# Fitting an antibody to the side of a thioredoxin

The surface this antibody covers belongs to a thioredoxin from Cytophagia. It takes in a short helix, the loop that follows it and a nearby strand, with charged, polar and greasy side chains close together. The binder is an Fv, the paired variable domains of a heavy chain (HC) and a light chain (LC).

The target sequence is: MTPINTTPSTVLILFYQTVGIEQCAVFEQLKAQFSNQAKFIMVEVGHNPEVANSFEINTATLPTIVEINNGKETWRHMGAFETNDMIQHLAGFHGQDMMYA

The starting design is: VH: EVQLVQSGAEVKKPGASVKVSCKASGYGFLGHYSHWVRQAPGQGLEWMGRIFFYNGETNYAQKFQGRVTMTRDTSISTAYMELSRLRSDDTAVYYCARFPFAYWGQGTLVTVSS VL: QSVLTQPPSVSEAPRQRVTISCSGSSSNTGAFFRHWYQQLPGKAPKLLIYYNDLRSAGVSDRFSGSKSGTSASLAISGLQSEDEADYYCAAYDNSINEKVFGGGTKLTVL

Predicted structure:
Amino acid sequence: MTPINTTPSTVLILFYQTVGIEQCAVFEQLKAQFSNQAKFIMVEVGHNPEVANSFEINTATLPTIVEINNGKETWRHMGAFETNDMIQHLAGFHGQDMMYA
Amino acid sequence: EVQLVQSGAEVKKPGASVKVSCKASGYGFLGHYSHWVRQAPGQGLEWMGRIFFYNGETNYAQKFQGRVTMTRDTSISTAYMELSRLRSDDTAVYYCARFPFAYWGQGTLVTVSS
Amino acid sequence: QSVLTQPPSVSEAPRQRVTISCSGSSSNTGAFFRHWYQQLPGKAPKLLIYYNDLRSAGVSDRFSGSKSGTSASLAISGLQSEDEADYYCAAYDNSINEKVFGGGTKLTVL
């Protein structure tokens, strides 16, 4: 398994199961548009319980997107997502997006 | 930046209950578990359980099943751990933490003495 | 008894290298990621290594982790007196759906 922090900048991981499988198509569309700006990984939680447990994914909130920047989780989204909301979030990587702890 | 701030030290008698709080601040909490870990004097770390902030779902270590109750109040980003029917060997520092335990509360000493 | 087995103590001279083992079983915790924590006296534990070999922010590169099969190791090179601490490994135990800690290892720098 490739270590998460070997990714150059931003990694987005979609965790899904049978519930949320329609969101995979949305995620693939985002990948097609933003692949030069982030790495997009899809994880089916039933077949990858070790990865899901390592990110503490709860099935009540699937689909879940986890964002990792420089090896550190910076954002997490629970439940269904809309393409435009995700585009707005991802576009903030190039603007004056301020990430405060 | 995530910070976990716990309630203050408690002194209890055997048979009583204690409720420790852990307030999370900083980046997000709803999609995360709050974990509880304790450490008796001179002993190792012992995982007690976790609660998922979003829906309140809990997982308790088998050792504490029936004595521990974890709750949360999402409006104030606070998780709670209550341990009942206290015994002297429950004397410990109780920590809240977020997995993979990069963030720990400062610890809450609970002393159980007659 | 802990499902993750660590030696109770290790010791080594300054500037040398020490390795602390953490063994799990193949049926419960052996396949899962190992995480490592340093605990200085009177302090909360501090994350050193997560997901087997990733170093937490601010942790010296003298600390490294590895995992082979069911065994994981924390290595500390260039030992310094401030490395004297208790070290814990942790993993997920799939059979009981719990996080578990090893029993801990006291490191003494001679």

Numbering runs sequentially along each chain, without an antibody numbering scheme. Binder residues carry an HC or LC label, and unlabeled residues belong to the target. Every structure and binding outcome here is a prediction from a modeled interface, with nothing measured. Each trial makes substitutions in the current lead, the best design so far.

## The helix and its neighboring loop

Trial 1 makes LC Y92W, enlarging a CDR-L3 tyrosine that rests against N53 on the helix. The mutant should bind the target about as well as the starting design, which remains the current lead. Tryptophan also rests on N53, while HC F99 loses touch with S54. The larger ring apparently finds nothing more to hold.

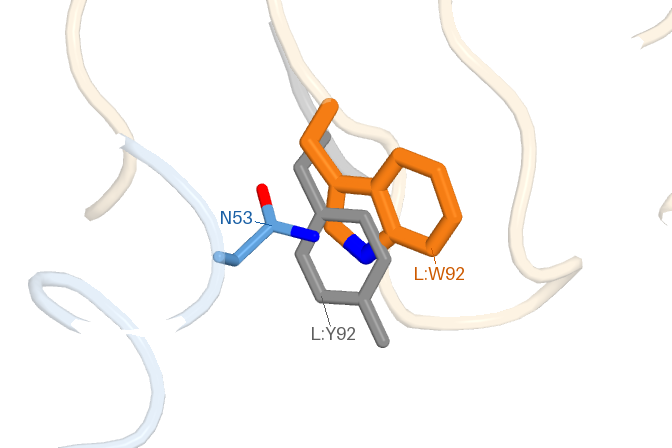
LC Y92W beside N53, with the old side chain in gray, the new one in orange and target residues in blue. The close-ups each come from a single predicted structure, whose polar contacts are dashed; some don't hold up in repeat predictions, and the text doesn't count them.

Trial 2 makes HC Y33S in CDR-H1, where the tyrosine lies against E56 and hydrogen bonds to N58. The variant's predicted grip is far looser than before, and it cannot be placed reliably on the target. Serine keeps a hydroxyl, but probably lacks the reach and surface to engage these loop residues.

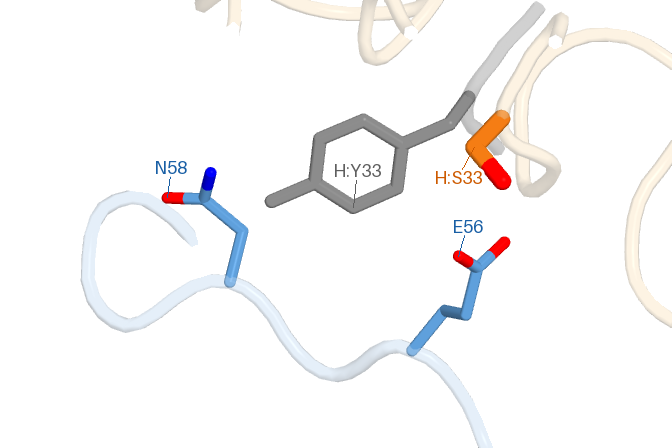
HC Y33S with E56 and N58, the variant overlaid on the earlier design's pose.

Trial 3 pairs HC R50Y with HC Y54F in CDR-H2. The arginine forms a salt bridge with E56, and the tyrosine contacts T61 and M78. If both are introduced, binding is predicted to weaken sharply. No dependable pose emerges. Losing a positive charge beside E56 is a plausible cause, but its effect cannot be separated from that of the missing hydroxyl.

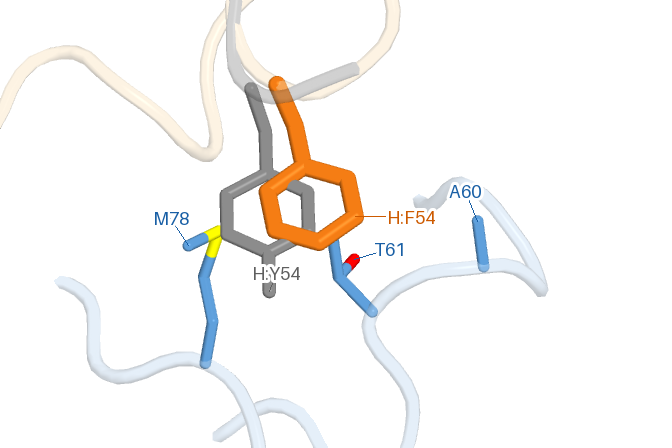
HC Y54F with A60, T61 and M78.

Trial 4 combines HC G26Y, at a position with no steady contact, and HC F99Q, which replaces a CDR-H3 ring lying against S54 and E56. For predicted binding, the pair is detrimental. Glutamine still touches E56 and hydrogen bonds to the S54 backbone, LC N94 gains a hydrogen bond to N53, and the new tyrosine finds no lasting partner. The added polar contacts may not repay the cost of displacing water and giving up the ring.

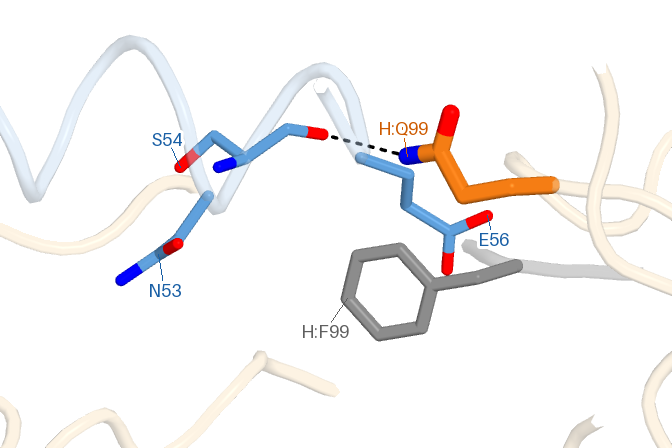
HC F99Q with N53, S54 and E56.

Trial 5 makes HC Y54K, replacing the ring that covers T61 and M78. Incorporating it is expected to reduce affinity. Lysine only grazes T61, and although HC N55 gains a hydrogen bond to N58, HC F99 loses S54. The threonine and methionine probably suit a broad ring better than a flexible, charged chain.

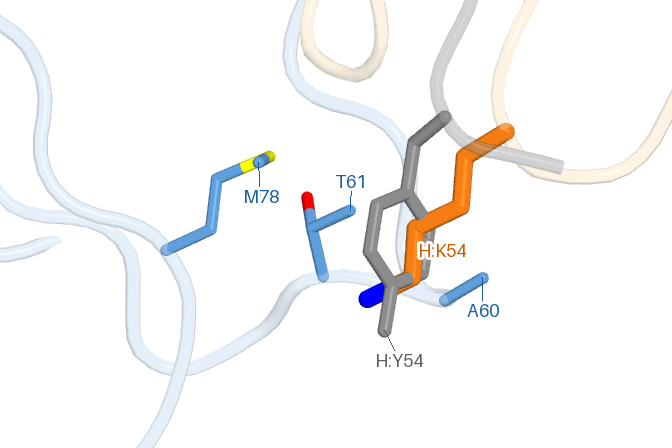
HC Y54K with A60, T61 and M78.

## Along the strand and across to the helix

Trial 6 brings together HC H32D and HC F99R. The histidine hydrogen bonds to E73 and leans on R76 in the strand, while the phenylalanine touches S54 and E56. This mutant should bind less avidly than the current lead. The new arginine forms a salt bridge with E73, but the aspartate makes no stable contact and the binder shifts. HC F29 picks up R76 and M78, and HC Y54 reaches A60. Those gains seem not to offset the loss of the HC G31 hydrogen bond to R76 and of the salt bridges from HC R50 and LC K99 to E56.

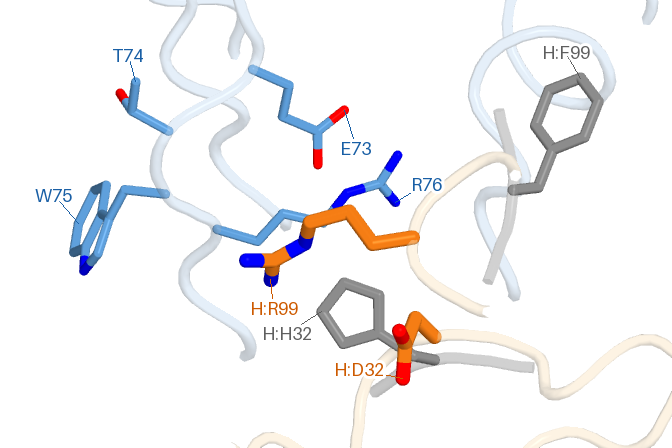
HC F99R and HC H32D with E73, T74, W75 and R76, the old binder overlaid on the new pose.

Trial 7 makes LC A31H and LC F32K in CDR-L1, where the alanine brushes E50 and the phenylalanine lies against it. The variant's modeled grip is about as tight as before, so neither substitution is kept. Lysine forms a salt bridge with E50, and histidine has no consistent contact. The charge pair appears to be an even trade for the ring's packing.

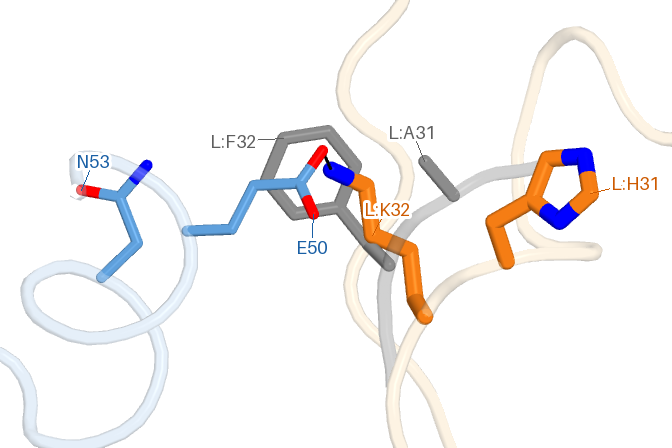
LC F32K and LC A31H with E50 and N53.

Trial 8 makes HC G31T, at a glycine whose backbone hydrogen bonds to R76. With threonine introduced, predicted binding stays about the same, and the current lead is unchanged. The new side chain nestles against R76 and M78, but the hydrogen bond disappears, so gain and loss may cancel.

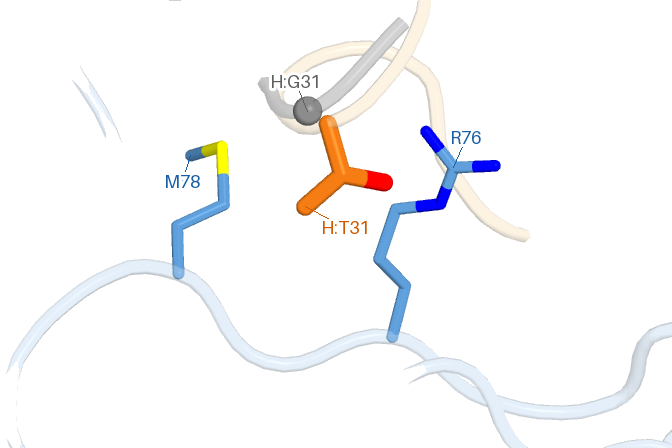
HC G31T with R76 and M78.

## The turn before the strand and the loop around N58

Trial 9 makes LC Y50N, at a framework tyrosine that hydrogen bonds to the backbone of G71. For computed binding, the substitution is beneficial, and this variant becomes the current lead. Asparagine preserves the hydrogen bond and also sits against G71. Glycine leaves the target's backbone accessible, and a shorter polar side chain probably fits this turn more snugly.

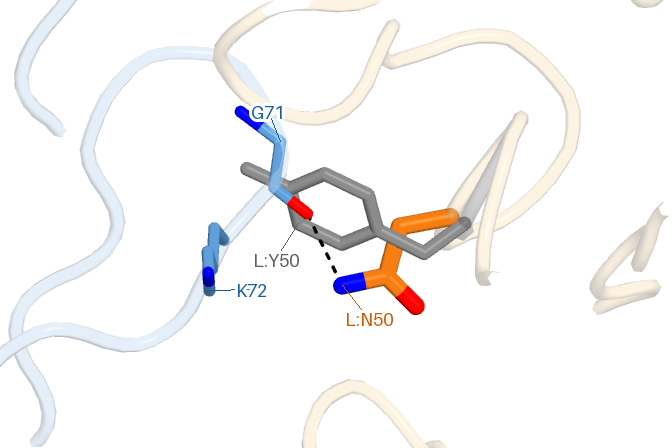
LC Y50N with G71 and K72, the old binder overlaid on the new pose.

Trial 10 tries HC N55D and HC F99Y. In the current lead, the asparagine skims N58 and A60, and the phenylalanine rests on E56. Incorporating the pair is predicted to reduce affinity. Tyrosine touches S54 as well as E56, while aspartate only skims A60. These small contact changes do not explain the decline.

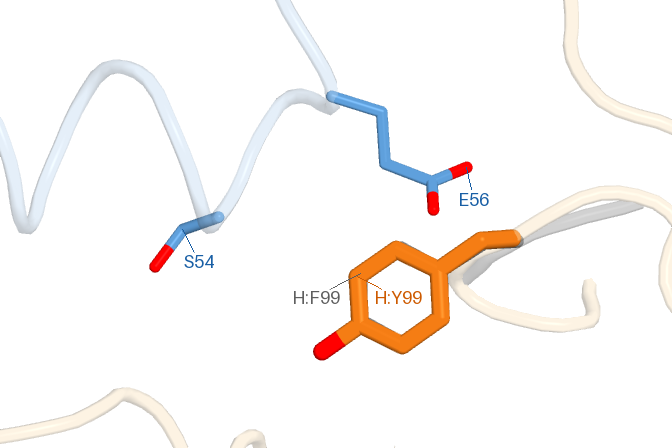
HC F99Y with S54 and E56.

Trial 11 combines HC G31Y with HC E57L. The glycine's backbone bonds to R76, and the glutamate hydrogen bonds to N58. The mutant should bind far less avidly than the current lead, and its position on the target is uncertain. Leucine's side chain cannot hydrogen bond to N58, and tyrosine may crowd the strand. Either could be responsible.

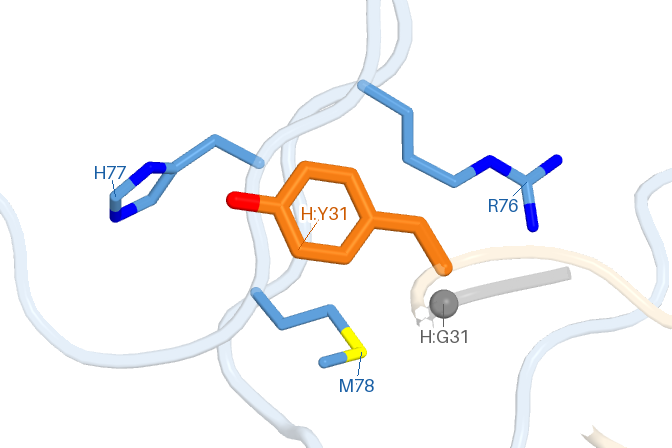
HC G31Y with R76, H77 and M78.

## Between E56 and the strand

Trial 12 makes HC Y33H and LC A57Y. The original tyrosine engages E56 and N58, while the alanine shares a backbone-to-backbone hydrogen bond with N70. The variant's predicted grip is looser than before. Histidine touches and hydrogen bonds to E56 but gives up N58, and HC L30 loses M78. The new LC tyrosine keeps the N70 bond and adds contact with K72. Together with the serine result, this suggests that tyrosine's reach to N58 matters at HC position 33, though the paired change leaves room for doubt.

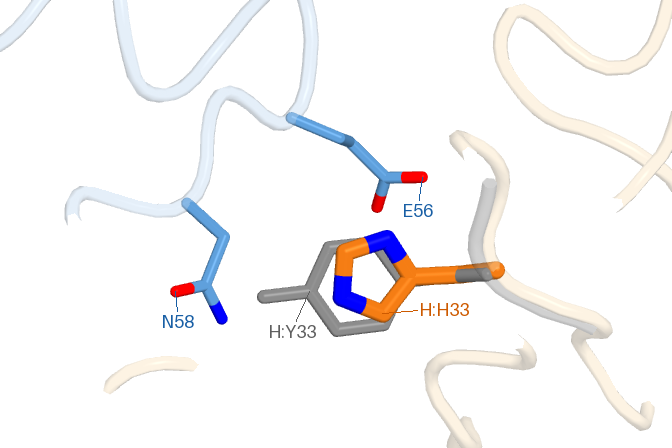
HC Y33H with E56 and N58.

Trial 13 makes HC P100T and HC F101R, at neighboring CDR-H3 positions with no steady hold on the target. If both are introduced, binding is expected to improve, and they join LC Y50N in the current lead. Threonine settles against F55 and E56. Arginine lies along E73 and T74 and hydrogen bonds to the E73 backbone.

Elsewhere, LC F33 gains V51 and LC N94 gains E50, while HC Y27 leaves T74 and W75 and HC H32 loses its bond to E73. Engaging more of CDR-H3 probably outweighs those losses, but neither substitution can take the credit alone.

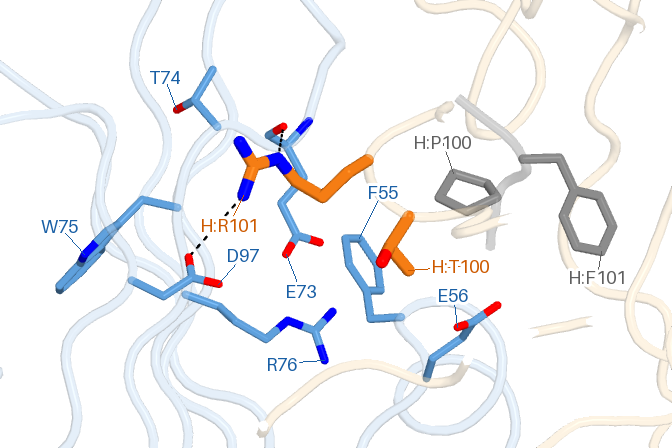
HC F101R and HC P100T with F55, E56, E73 through R76 and D97, the old binder overlaid on the new pose.

Trial 14 makes HC H35F, replacing a histidine that presses against E56 and hydrogen bonds to it. For predicted binding, the substitution is strongly detrimental. Phenylalanine scarcely reaches E56. Although LC F33 gains F55, HC L30 loses M78, HC R101 loses its packing with T74, and LC N94 loses its bond to N53. The carboxylate of E56 likely needs a polar partner here, which a hydrocarbon ring cannot supply.

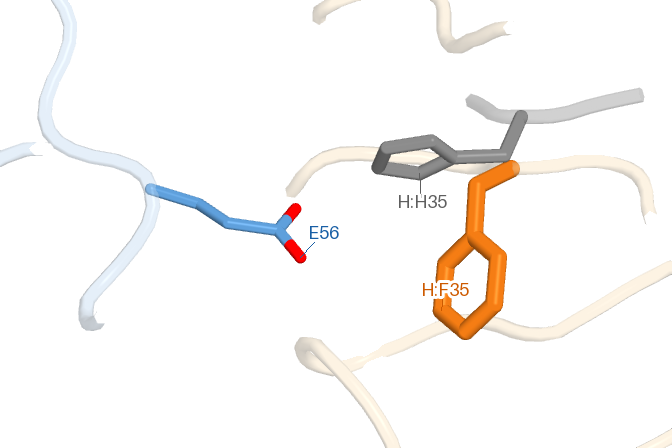
HC H35F with E56.

## The CDR-H1 and CDR-L2 flanks

Trial 15 pairs HC G31I with LC A57F. The glycine makes its backbone bond to R76, and the alanine now only brushes N70. Incorporating both should leave affinity about the same, so neither is carried forward. Isoleucine keeps the bond and touches T61, R76, H77 and M78, while phenylalanine's backbone bonds to that of N70. HC Y33 adds packing with N58 and LC F33 with F55, but HC L30 loses M78. The contacts do not explain why this fuller interface brings no predicted gain.

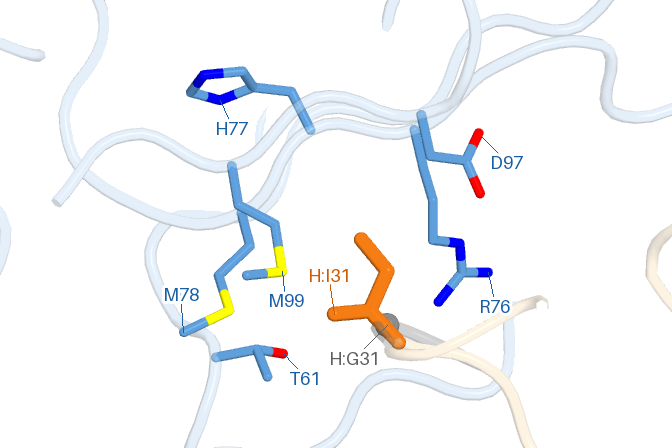
HC G31I with T61, R76, H77, M78, D97 and M99.

Trial 16 makes HC F29P and LC Y51L. The phenylalanine has no persistent target contact, while the tyrosine covers S54 and F55. The mutant should bind less avidly than the current lead. Proline touches D97, but leucine retains only F55, and HC L30 and HC H32 lose M78 and R76 respectively. Proline may reshape CDR-H1, leucine may cover the helix too thinly, or both.

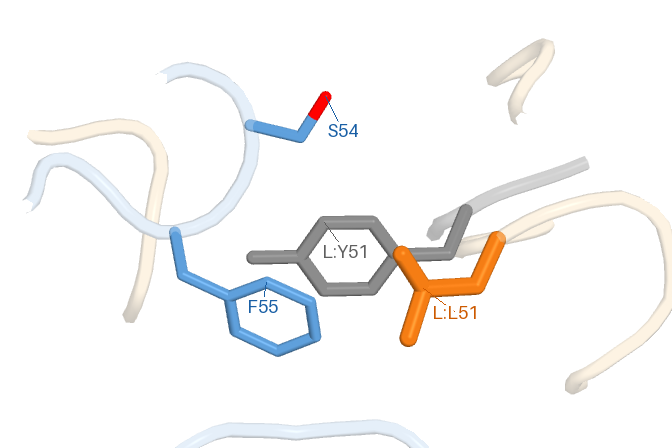
LC Y51L with S54 and F55.

Trial 17 makes HC G31P and HC H32Y, where the glycine's backbone bonds to R76 and the histidine leans on the same residue. The variant's predicted grip is tighter than before, and it becomes the current lead. Proline keeps the backbone bond while resting against R76 and M78. Tyrosine lies against E73 and R76, hydrogen bonding to E73 and to the R76 backbone. The pair seems to add packing without sacrificing polar contacts, and proline may also steady the loop, though their separate contributions are unknown.

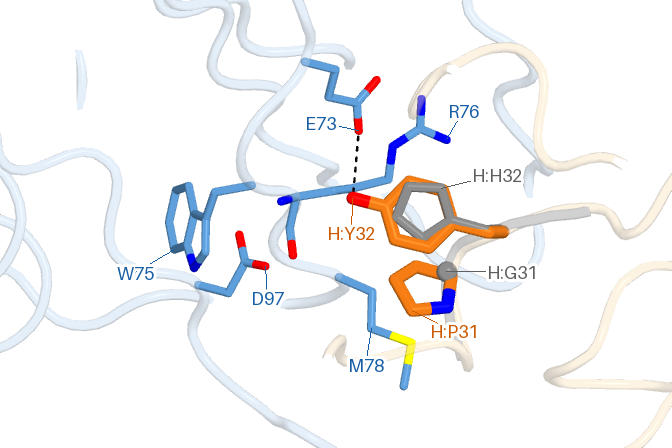
HC H32Y and HC G31P with E73, W75, R76, M78 and D97.

## The whole interface

The best design overall carries LC Y50N, HC P100T, HC F101R, HC G31P and HC H32Y. It is predicted to bind far better than the starting design, and its interface is modeled with confidence.

Its sequence is: VH: EVQLVQSGAEVKKPGASVKVSCKASGYGFLPYYSHWVRQAPGQGLEWMGRIFFYNGETNYAQKFQGRVTMTRDTSISTAYMELSRLRSDDTAVYYCARFTRAYWGQGTLVTVSS VL: QSVLTQPPSVSEAPRQRVTISCSGSSSNTGAFFRHWYQQLPGKAPKLLINYNDLRSAGVSDRFSGSKSGTSASLAISGLQSEDEADYYCAAYDNSINEKVFGGGTKLTVL

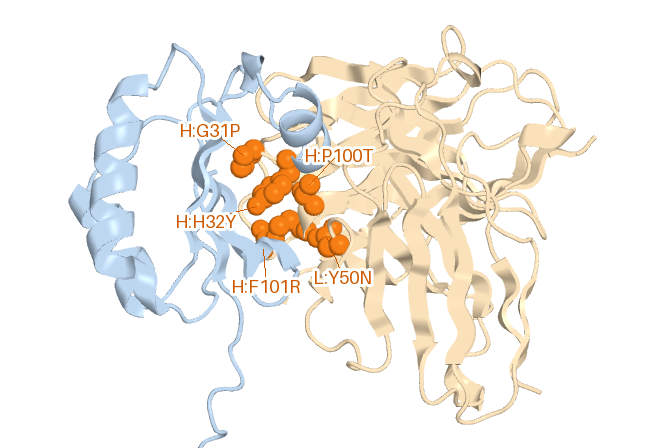
The final complex, with the target in pale blue, the binder in pale orange and side chains that differ from the start as orange spheres.

At the target's loop, the predictions favor polar partners for E56 and N58. That means histidine at HC 35 and tyrosine at HC 33, with HC E57 also bonding to N58. Nearby, the rings of HC F52 and HC Y54 cover the patch around T61. HC R50 and HC F99 look worth keeping too, since every variant replacing them fares worse, although those variants all carry a second substitution and neither residue is a steady contact in the final model.

Along the strand, the predictions favor combining close packing with hydrogen bonds to the target's backbone. HC P31 and HC Y32 do this around R76. HC R101 does it at E73 and T74, and in the final model also forms a salt bridge with D97, while its compact neighbor HC T100 meets F55 and E56. The turn at G71 suits a short polar side chain, LC N50. Over the helix, the aromatic cover of LC F32, LC F33, LC Y51 and LC Y92 stays in place, with some tolerance for change at LC 32 and LC 92.

The predictions argue most clearly against shrinking HC Y33 to serine, putting a nonpolar ring at HC 35 or trading the ring of HC Y54 for lysine. Extra bulk or a new salt bridge is no guarantee of a gain. The favored designs extend their hold along the strand while preserving the hydrogen bonds to E56 and N58.